Biochemist: What is the target, and what are we starting from?

Structural biologist: It is a penicillinase repressor from Eubacteriales. An antibody Fv sits over an acidic loop and a neighbouring helix. All structures and shifts in binding here are computed, not measured.

Biochemist: The target sequence is: MVEHLTKSELAIMEVMWDQEDALTATEIIKVSGDKEWKNSSVHLLVNALLEKKFIEVVGFKKTTKNYARTFKPTMTREQYLTRKVLGHMQPEEKMNIYKKLLKEIDDPESLRDIKRNIDARLKVLANQ

The starting Fv, numbered sequentially along each chain, is: VH: QVQLVQSGAEVKKPGSSVKVSCKASGGTFDSKAVHWVRQAPGQGLEWIGRINPLLGITNYNQKFKGRATITADKSTSTAYMELSSLRSEDTAVYYCARAYNHRPSDFDYWGQGTLVTVSS VL: QIQLTQSPSSLSASVGDRVTITCSASSSSYYLYWYQQKPGKAPKAWIYYVSRLQSGVPSRFSGSGSGTDYTLTISSLQPEDFATYYCQQRDFGTRTFGGGTKVEIK

Computed backbone of the complex, before any changes:
């Protein structure tokens, strides 16, 4: 999996994460409004995202003349950010990040929620 | 803060149609899909469909395909759900709902509900 | 084509009881949610992404699960927790609710 996204590719991902729909390239253009990229480049950017497996074809939609592919993200925004931060890190480096992130949490209920998730994860791993 | 206000209760005869409105205030109307969910008396929640107000894209539960029509008017920040060929089993409370942008829940905001009674 | 099966459809319990509600999906998803609904009211968002509590939800609630099997647990039932709970999944352009679990006073 290719982990690097250009500024324009990430901007398309942000548009797609915000819409919650499977979109055609034309629909991506429409919801983007006055974005920094040119509309003519959207098809190239979509093809690059497909190649990098950040989006996938999930159907087809009739247009005025033909059918257009519809796309959705292969991962959530949160999954992407997690992979970007933690990708290629050694386990010890990941642990240091987790510890620092926990120190940034001031809400005890958020910490309790994290603890419940840790316990649930440990149970899953114990059953493997 | 998004608020969703729905049109009032309706009593309809079998075979007729009903059109329920859902006016949004606060927040950006066209940034998120508006969903329609119904609940018959004593029954569970049933997703009908949704519309993306900016794009006009609709998706429907297959059960309602051909009978439900969901539309939106951006100029009035109002979504509509029309259900045709009404039957007594269509008696239900009809809700509109939407997610808030970047919020984790799928249905963060719900309208107050609209009771539609189909009686012969 | 996700189908969600909740069980039980109803249960009776006393204040202080531990309550567990299950939701079985026909396919796995990160987008598993729980909603609480009281009679005469619209549903409220309760748990998102399987296990994360919505703001204002008491810590006695928890969500867990992976793959196709999910649970909502109330560790010590309180009077305000008597309600109907729905699981819900997002899938490709559509949404599916479970049948609901009504939690009643014994």
């Amino acid at each position: 999996m290719v982990e690097h996204l250009t500024k324009s590719e990430l901007a398309i991902m942000e548009v797609m994460w915000d819409q919650e729909d499977a979109l055609t390239a034309t629909e991506i253009i429409k919801v983007s409004g006055d974005k920094e990229w040119k509309n003519s480049s959207v098809h190239l950017l979509v093809n690059a995202l497909l190649e990098k497996k950040f989006i996938e074809v999930v159907g087809f939609k009739k247009t005025t003349k033909n059918y257009a592919r519809t796309f959705k993200p292969t991962m959530t925004r949160e999954q992407y950010l997690t992979r970007k931060v933690l990708g290629h890190m050694q386990p010890e480096e990941k642990m240091n990040i987790y510890k620092k992130l926990l120190k940034e949490i001031d809400d005890p209920e958020s910490l309790r929620d994290i603890k419940r998730n840790i316990d649930a994860r440990l149970k899953v791993l114990a059953n493997q | 803060q998004v608020q969703l206000v729905q049109s009032g209760a309706e009593v309809k005869k079998p075979g007729s149609s009903v059109k329920v409105s859902c006016k949004a205030s606060g927040g950006t109307f066209d940034s998120k899909a508006v969903h329609w969910v119904r609940q018959a008396p004593g029954q569970g929640l049933e997703w009908i469909g949704r519309i993306n107000p900016l794009l006009g894209i609709t998706n429907y539960n297959q059960k309602f395909k051909g009978r439900a029509t969901i539309t939106a008017d951006k100029s009035t920040s109002t979504a509509y759900m029309e259900l045709s060929s009404l039957r007594s089993e269509d008696t239900a409370v009809y809700y509109c709902a939407r997610a808030y942008n970047h919020r984790p829940s799928d249905f963060d905001y719900w309208g107050q509900g609209t009771l539609v009674t189909v009686s012969s | 084509q996700i189908q969600l099966t909740q069980s039980p459809s109803s249960l009776s319990a006393s204040v202080g009881d531990r309550v567990t509600i299950t939701c079985s999906a026909s396919s796995s998803s990160y987008y598993l949610y729980w909603y609480q609904q009281k009679p005469g009211k619209a549903p409220k968002a309760w748990i998102y992404y399987v296990s994360r509590l919505q703001s204002g939800v008491p810590s006695r609630f928890s969500g867990s699960g992976s793959g196709t099997d999910y649970t909502l647990t109330i560790s010590s039932l309180q009077p305000e927790d008597f309600a109907t709970y729905y699981c819900q999944q997002r899938d490709f352009g559509t949404r599916t609710f479970g049948g609901g679990t009504k939690v009643e006073i014994k």

Does heavy L55E weaken the interaction?

Structural biologist: Yes, it is predicted to. Heavy Leu55 rests against target Glu27, Lys30 and Val31, whereas glutamate yields no reliable pose. A negative charge probably sits poorly beside target Glu27.

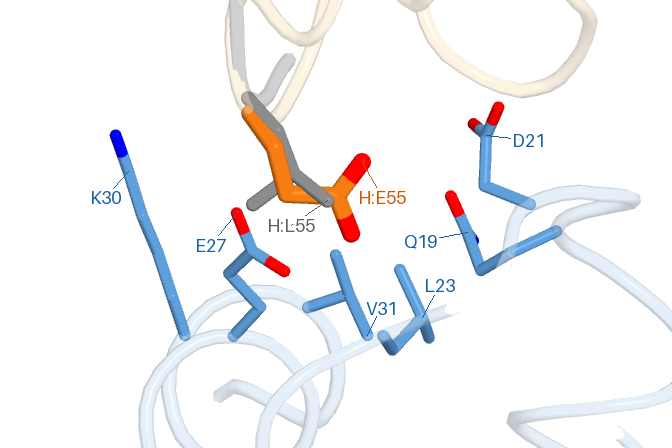
Heavy L55E overlaid on the earlier pose, with the old side chain gray, the new one orange and target residues, including Glu27, Lys30 and Val31, blue. The close-ups each come from a single predicted structure, whose polar contacts are dashed; the discussion ignores those that don't recur across predictions.

Biochemist: Is heavy N52L expected to increase affinity?

Structural biologist: No, a decrease is expected. Heavy Asn52, in CDR-H2, hydrogen-bonds to target Gln19 and Asp21. Leucine's side chain cannot do that, and the design finds no convincing placement.

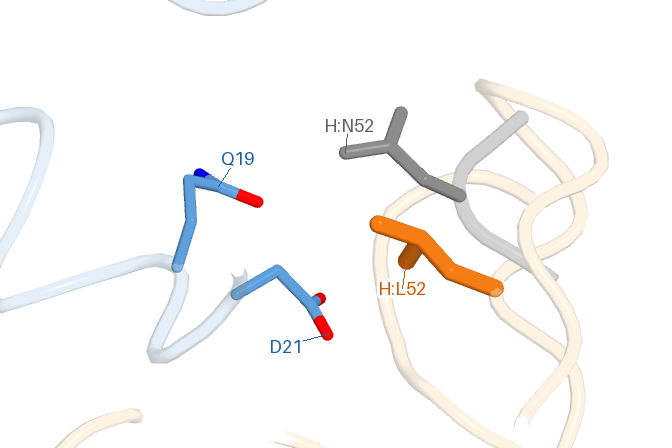
Heavy N52L beside target Gln19 and Asp21.

Biochemist: Do heavy L55D and light R52H leave binding intact?

Structural biologist: No, they impair predicted binding, and the pose is uncertain. Light Arg52 only grazes target Asp113, so I suspect the acid replacing heavy Leu55, though neither change is isolated.

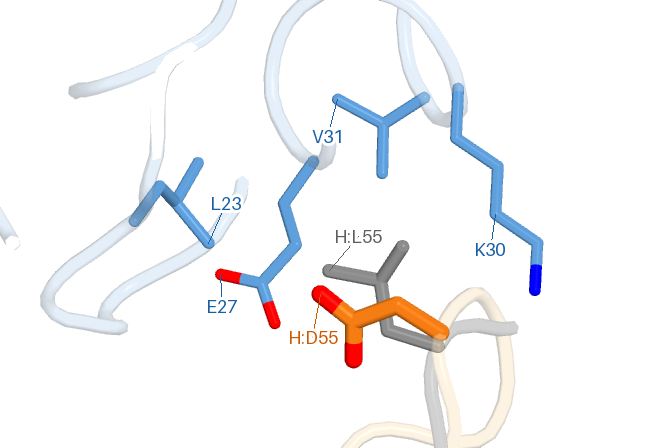
Heavy L55D overlaid on the earlier pose, near target Leu23, Glu27, Lys30 and Val31.

Biochemist: After light R90F, does the binder attach better?

Structural biologist: Yes, far better in the prediction, and this becomes the current lead. In CDR-L3, phenylalanine gives up arginine's salt bridge to target Glu20 but still lies against that residue. The pose shifts: heavy Asn52 loses its hydrogen bonds, while heavy His35 and Asn59 gain bonds to target Glu20 and Asp21, respectively. The ring may let the acidic loop settle more favorably.

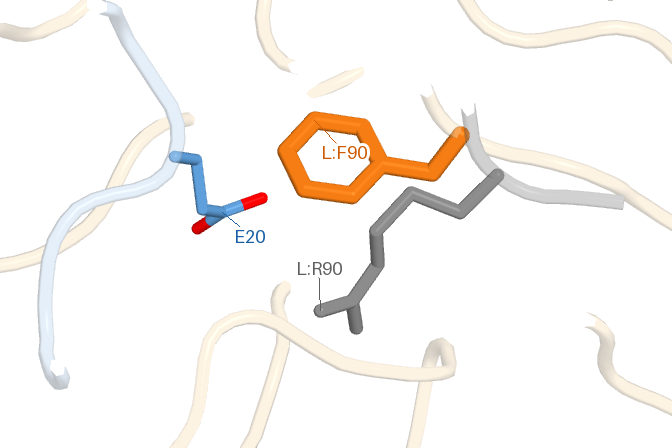
Light R90F beside target Glu20.

Biochemist: Do light Y30N and Y49P weaken or strengthen the grip?

Structural biologist: They weaken the modelled grip. Both tyrosines touch target Thr76, and light Tyr30 also reaches target Gln79. Light Asn30 keeps only the threonine contact, light Pro49 makes no lasting contact, and the binder shifts. Losing aromatic surface may be the cost.

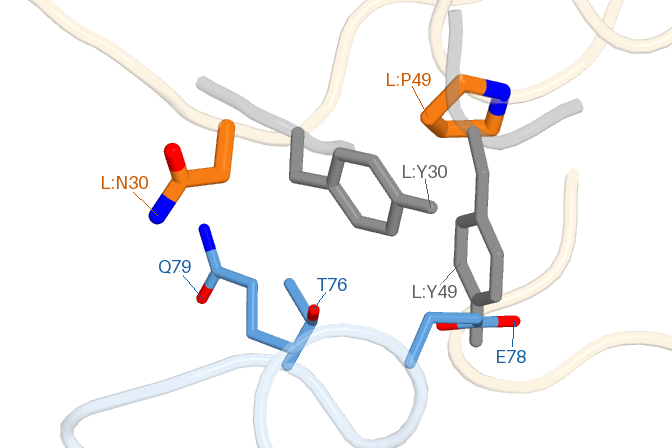
Light Y30N and Y49P near target Thr76, Glu78 and Gln79.

Biochemist: Do heavy K32R and light Y31L weaken the interaction?

Structural biologist: No, the predicted interaction tightens, and both are kept. Heavy Arg32 loses lysine's hydrogen bond to the target Asp18 backbone, while light Leu31 preserves contact with target Thr76. That hardly explains a gain, but CDR-H3 might: heavy His102 now hydrogen-bonds to target Asp18, and heavy Ser105 to target Glu20.

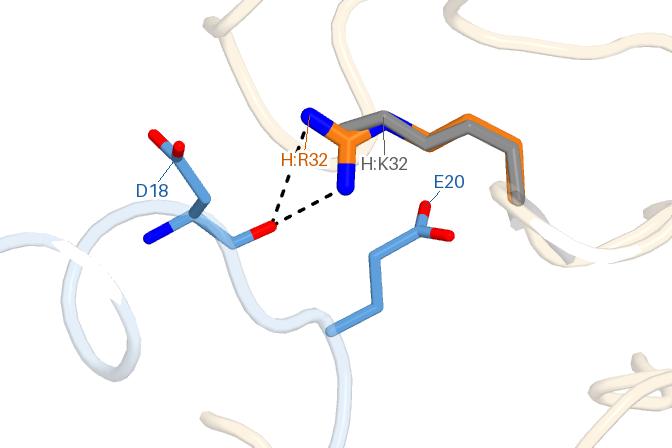
Heavy K32R near target Asp18 and Glu20, with the old binder overlaid on the new pose.

Biochemist: Are heavy A33N, heavy L54Y and light L31Y expected to increase affinity?

Structural biologist: No, a decrease is expected. Heavy Asn33 loses alanine's backbone hydrogen bond to target Glu20, heavy position 54 moves from target Val31 to Lys30, and light position 31 leaves target Thr76. The whole pose shifts, and no single change can be blamed.

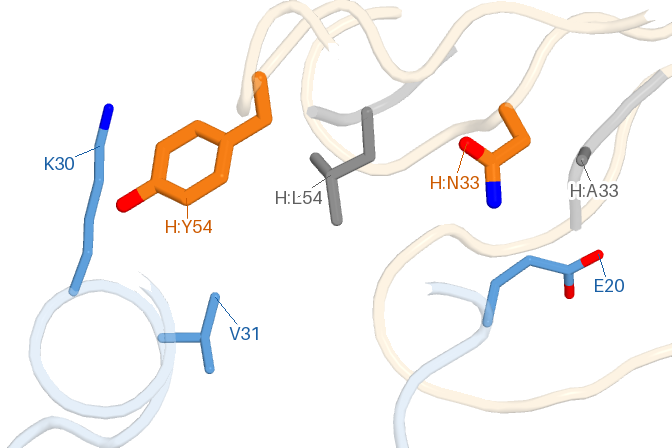
Heavy L54Y and A33N with target Glu20, Lys30 and Val31.

Biochemist: Does light R52N leave binding intact?

Structural biologist: Yes, and predicted binding improves, making this the current lead. Arginine's salt bridge to target Glu78 goes, and asparagine merely brushes target Asn117. However, its CDR-L2 neighbour, light Leu53, now meets target Arg116 and Asn117, hydrogen-bonding to the latter through its backbone. A smaller, neutral residue plausibly lets this loop approach that helix.

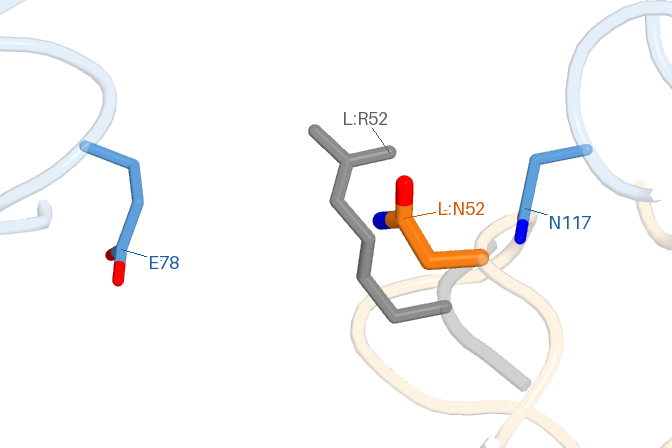
Light R52N with target Glu78 and Asn117.

Biochemist: With just heavy A33N and L54Y, does the binder attach better?

Structural biologist: No, it is predicted to attach far less well. Tyrosine retains leucine's contact with target Val31, but asparagine again loses the backbone bond to target Glu20. Heavy Arg50 also loses its bond to that residue's backbone, suggesting a poorer fit around the acidic loop.

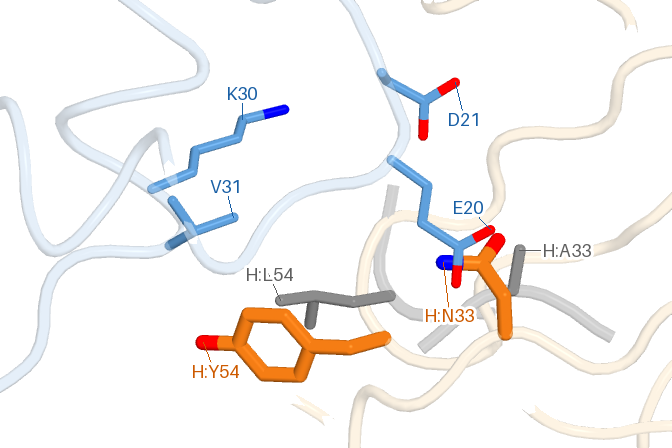
Heavy L54Y and A33N with target Glu20, Asp21, Lys30 and Val31.

Biochemist: Does light Y30I weaken or strengthen the grip?

Structural biologist: It greatly weakens the computed grip. Light Tyr30, in CDR-L1, lies against target Thr76 and hydrogen-bonds to the target Met75 backbone. Isoleucine, shorter and without a hydroxyl, holds neither contact in this design.

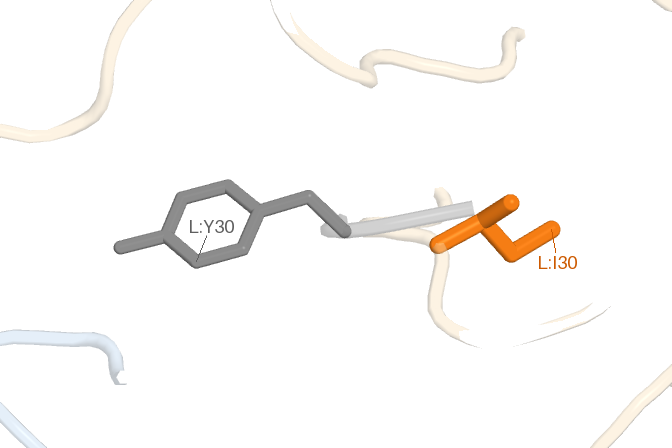
Light Y30I, with the old binder overlaid on the new pose and no target residue near enough to draw.

Biochemist: Do heavy L55R and F107W weaken the interaction?

Structural biologist: Yes, severely in the prediction, with no dependable pose. Heavy Leu55 nestles among target Leu23, Glu27, Lys30 and Val31, while heavy Phe107 scarcely reaches target Glu20. A charge replacing that leucine is again suspect, though tryptophan's bulk could contribute.

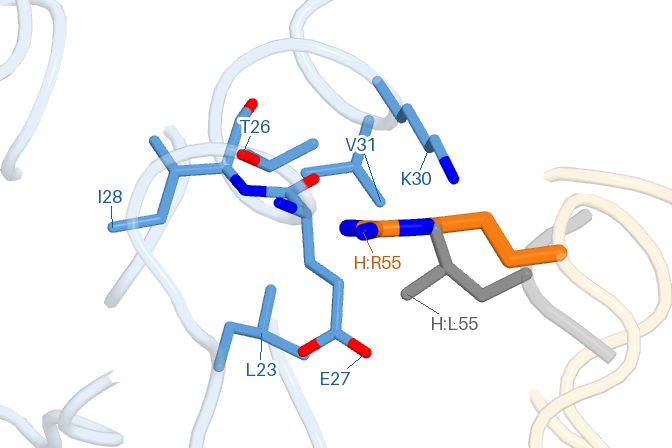
Heavy L55R overlaid on the earlier pose, near target Leu23, Glu27, Lys30 and Val31.

Biochemist: Are heavy I57R and light L53Q expected to increase affinity?

Structural biologist: No, a decrease is expected. Where isoleucine makes little contact, heavy Arg57 gains a salt bridge to target Glu27 and a bond to the target Ala22 backbone, but approaches the target's positive Lys61. Light Gln53 loses leucine's hold on target Arg116, Asn117 and Ala120. Those costs seem to outweigh the gains.

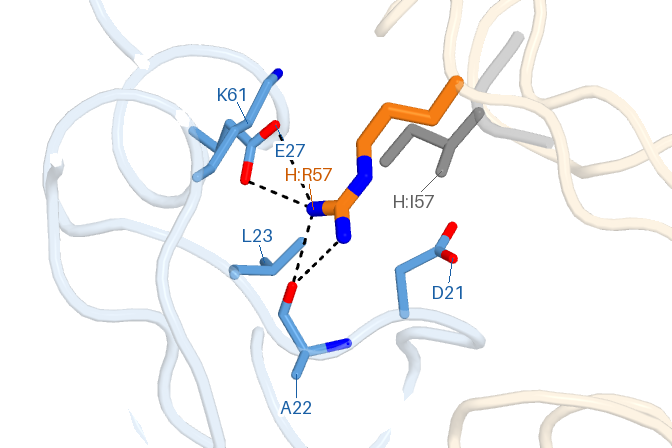
Heavy I57R among target Asp21, Ala22, Glu27 and Lys61.

Biochemist: Do heavy A33P, light Y49I and light F90Y leave binding intact?

Structural biologist: No, they impair modelled binding. Light Tyr90 adds a hydrogen bond to the target Glu20 backbone, but heavy positions 33, 50 and 105 all lose theirs to that residue. Light Ile49 also drops tyrosine's faint contact with target Glu78.

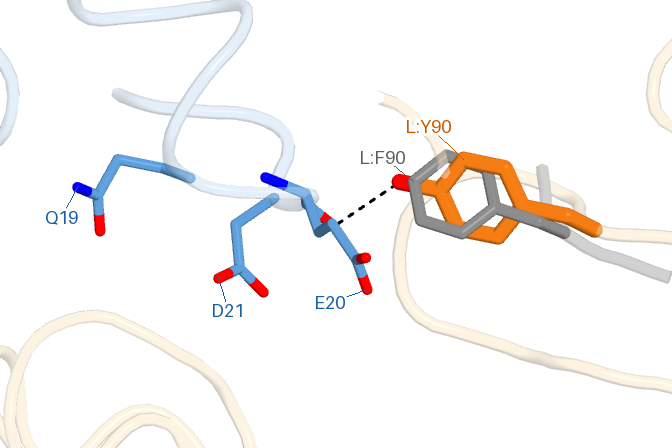
Light F90Y beside target Gln19, Glu20 and Asp21.

Biochemist: After light F92M, does the binder attach better?

Structural biologist: No, far less well, by prediction. Light Phe92 lies against target Asp21, Lys72 and Pro73. Methionine meets target Val58 instead, and heavy-chain hydrogen bonds to target Asp18 and Glu20 disappear. The rigid ring may brace the wider interface.

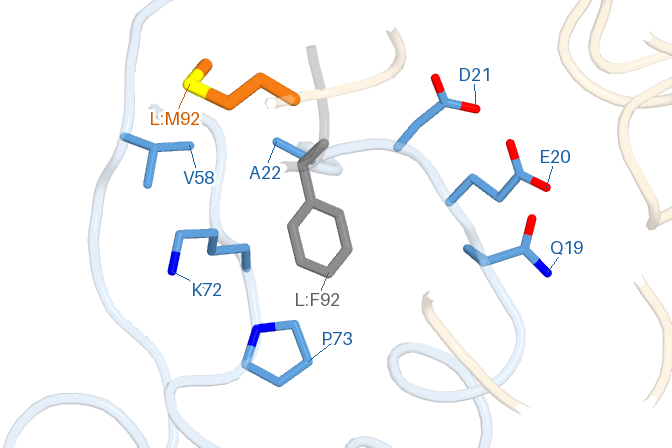
Light F92M with target Asp21, Val58, Lys72 and Pro73.

Biochemist: Do heavy A33P, light Y30I and light L31Y weaken or strengthen the grip?

Structural biologist: They strengthen the predicted grip, and all are kept. Heavy Pro33 trades a backbone hydrogen bond for packing against target Glu20. Light Ile30 loses the bond to target Met75 but touches target Thr76, now joined by light Tyr31 and Tyr49. Restoring light Tyr31 may make the isoleucine acceptable, although the contributions cannot be separated.

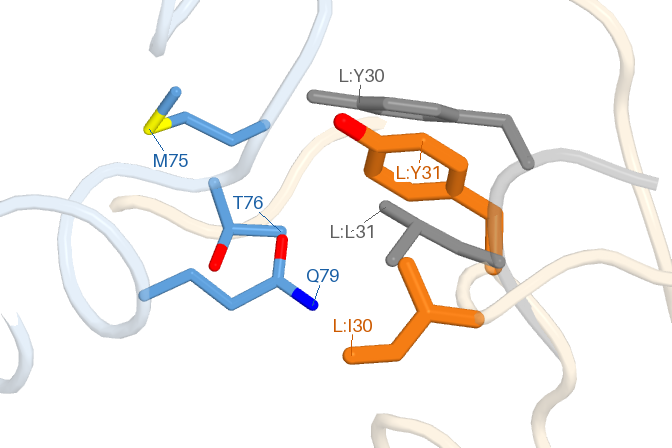
Light Y30I and L31Y near target Met75, Thr76 and Gln79, with the old binder overlaid on the new pose.

Biochemist: Which design is best overall?

Structural biologist: That one, with a confidently modelled interface and far better predicted binding than the start. It carries heavy K32R and A33P, plus light Y30I, R52N and R90F.

Its sequence is: VH: QVQLVQSGAEVKKPGSSVKVSCKASGGTFDSRPVHWVRQAPGQGLEWIGRINPLLGITNYNQKFKGRATITADKSTSTAYMELSSLRSEDTAVYYCARAYNHRPSDFDYWGQGTLVTVSS VL: QIQLTQSPSSLSASVGDRVTITCSASSSSIYLYWYQQKPGKAPKAWIYYVSNLQSGVPSRFSGSGSGTDYTLTISSLQPEDFATYYCQQFDFGTRTFGGGTKVEIK

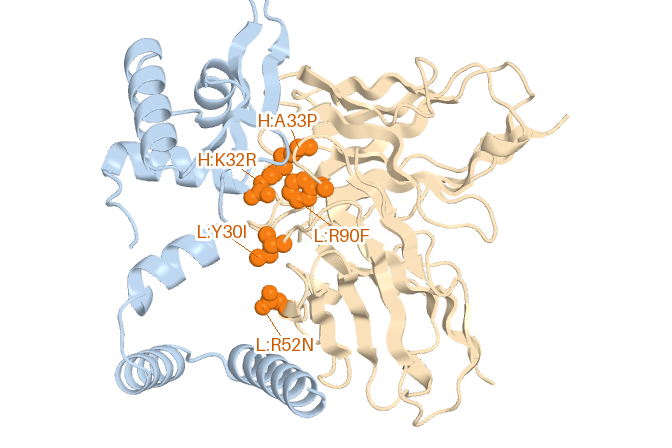
The final complex, with the target pale blue, the binder pale orange and side chains that differ from the start as orange spheres.

Biochemist: So what does this target want from a binder?

Structural biologist: The predictions favor surrounding target Glu20 with hydrogen-bonding groups, such as heavy His35 and Ser105, while heavy Arg50 and light Arg95 pair with target Asp21. They prefer phenylalanine at light 90 and 92, leucines at heavy 54 and 55 against the helix bearing target Val31, and tyrosines around target Thr76. Small, neutral light Asn52 beside hydrophobic light Leu53 suits the helix around target Asn117.

They disfavor charge at heavy 55, removing light Tyr30 on its own, and adding a polar contact at the expense of several existing ones. A salt bridge need not be preserved when a neutral side chain allows a better fit nearby.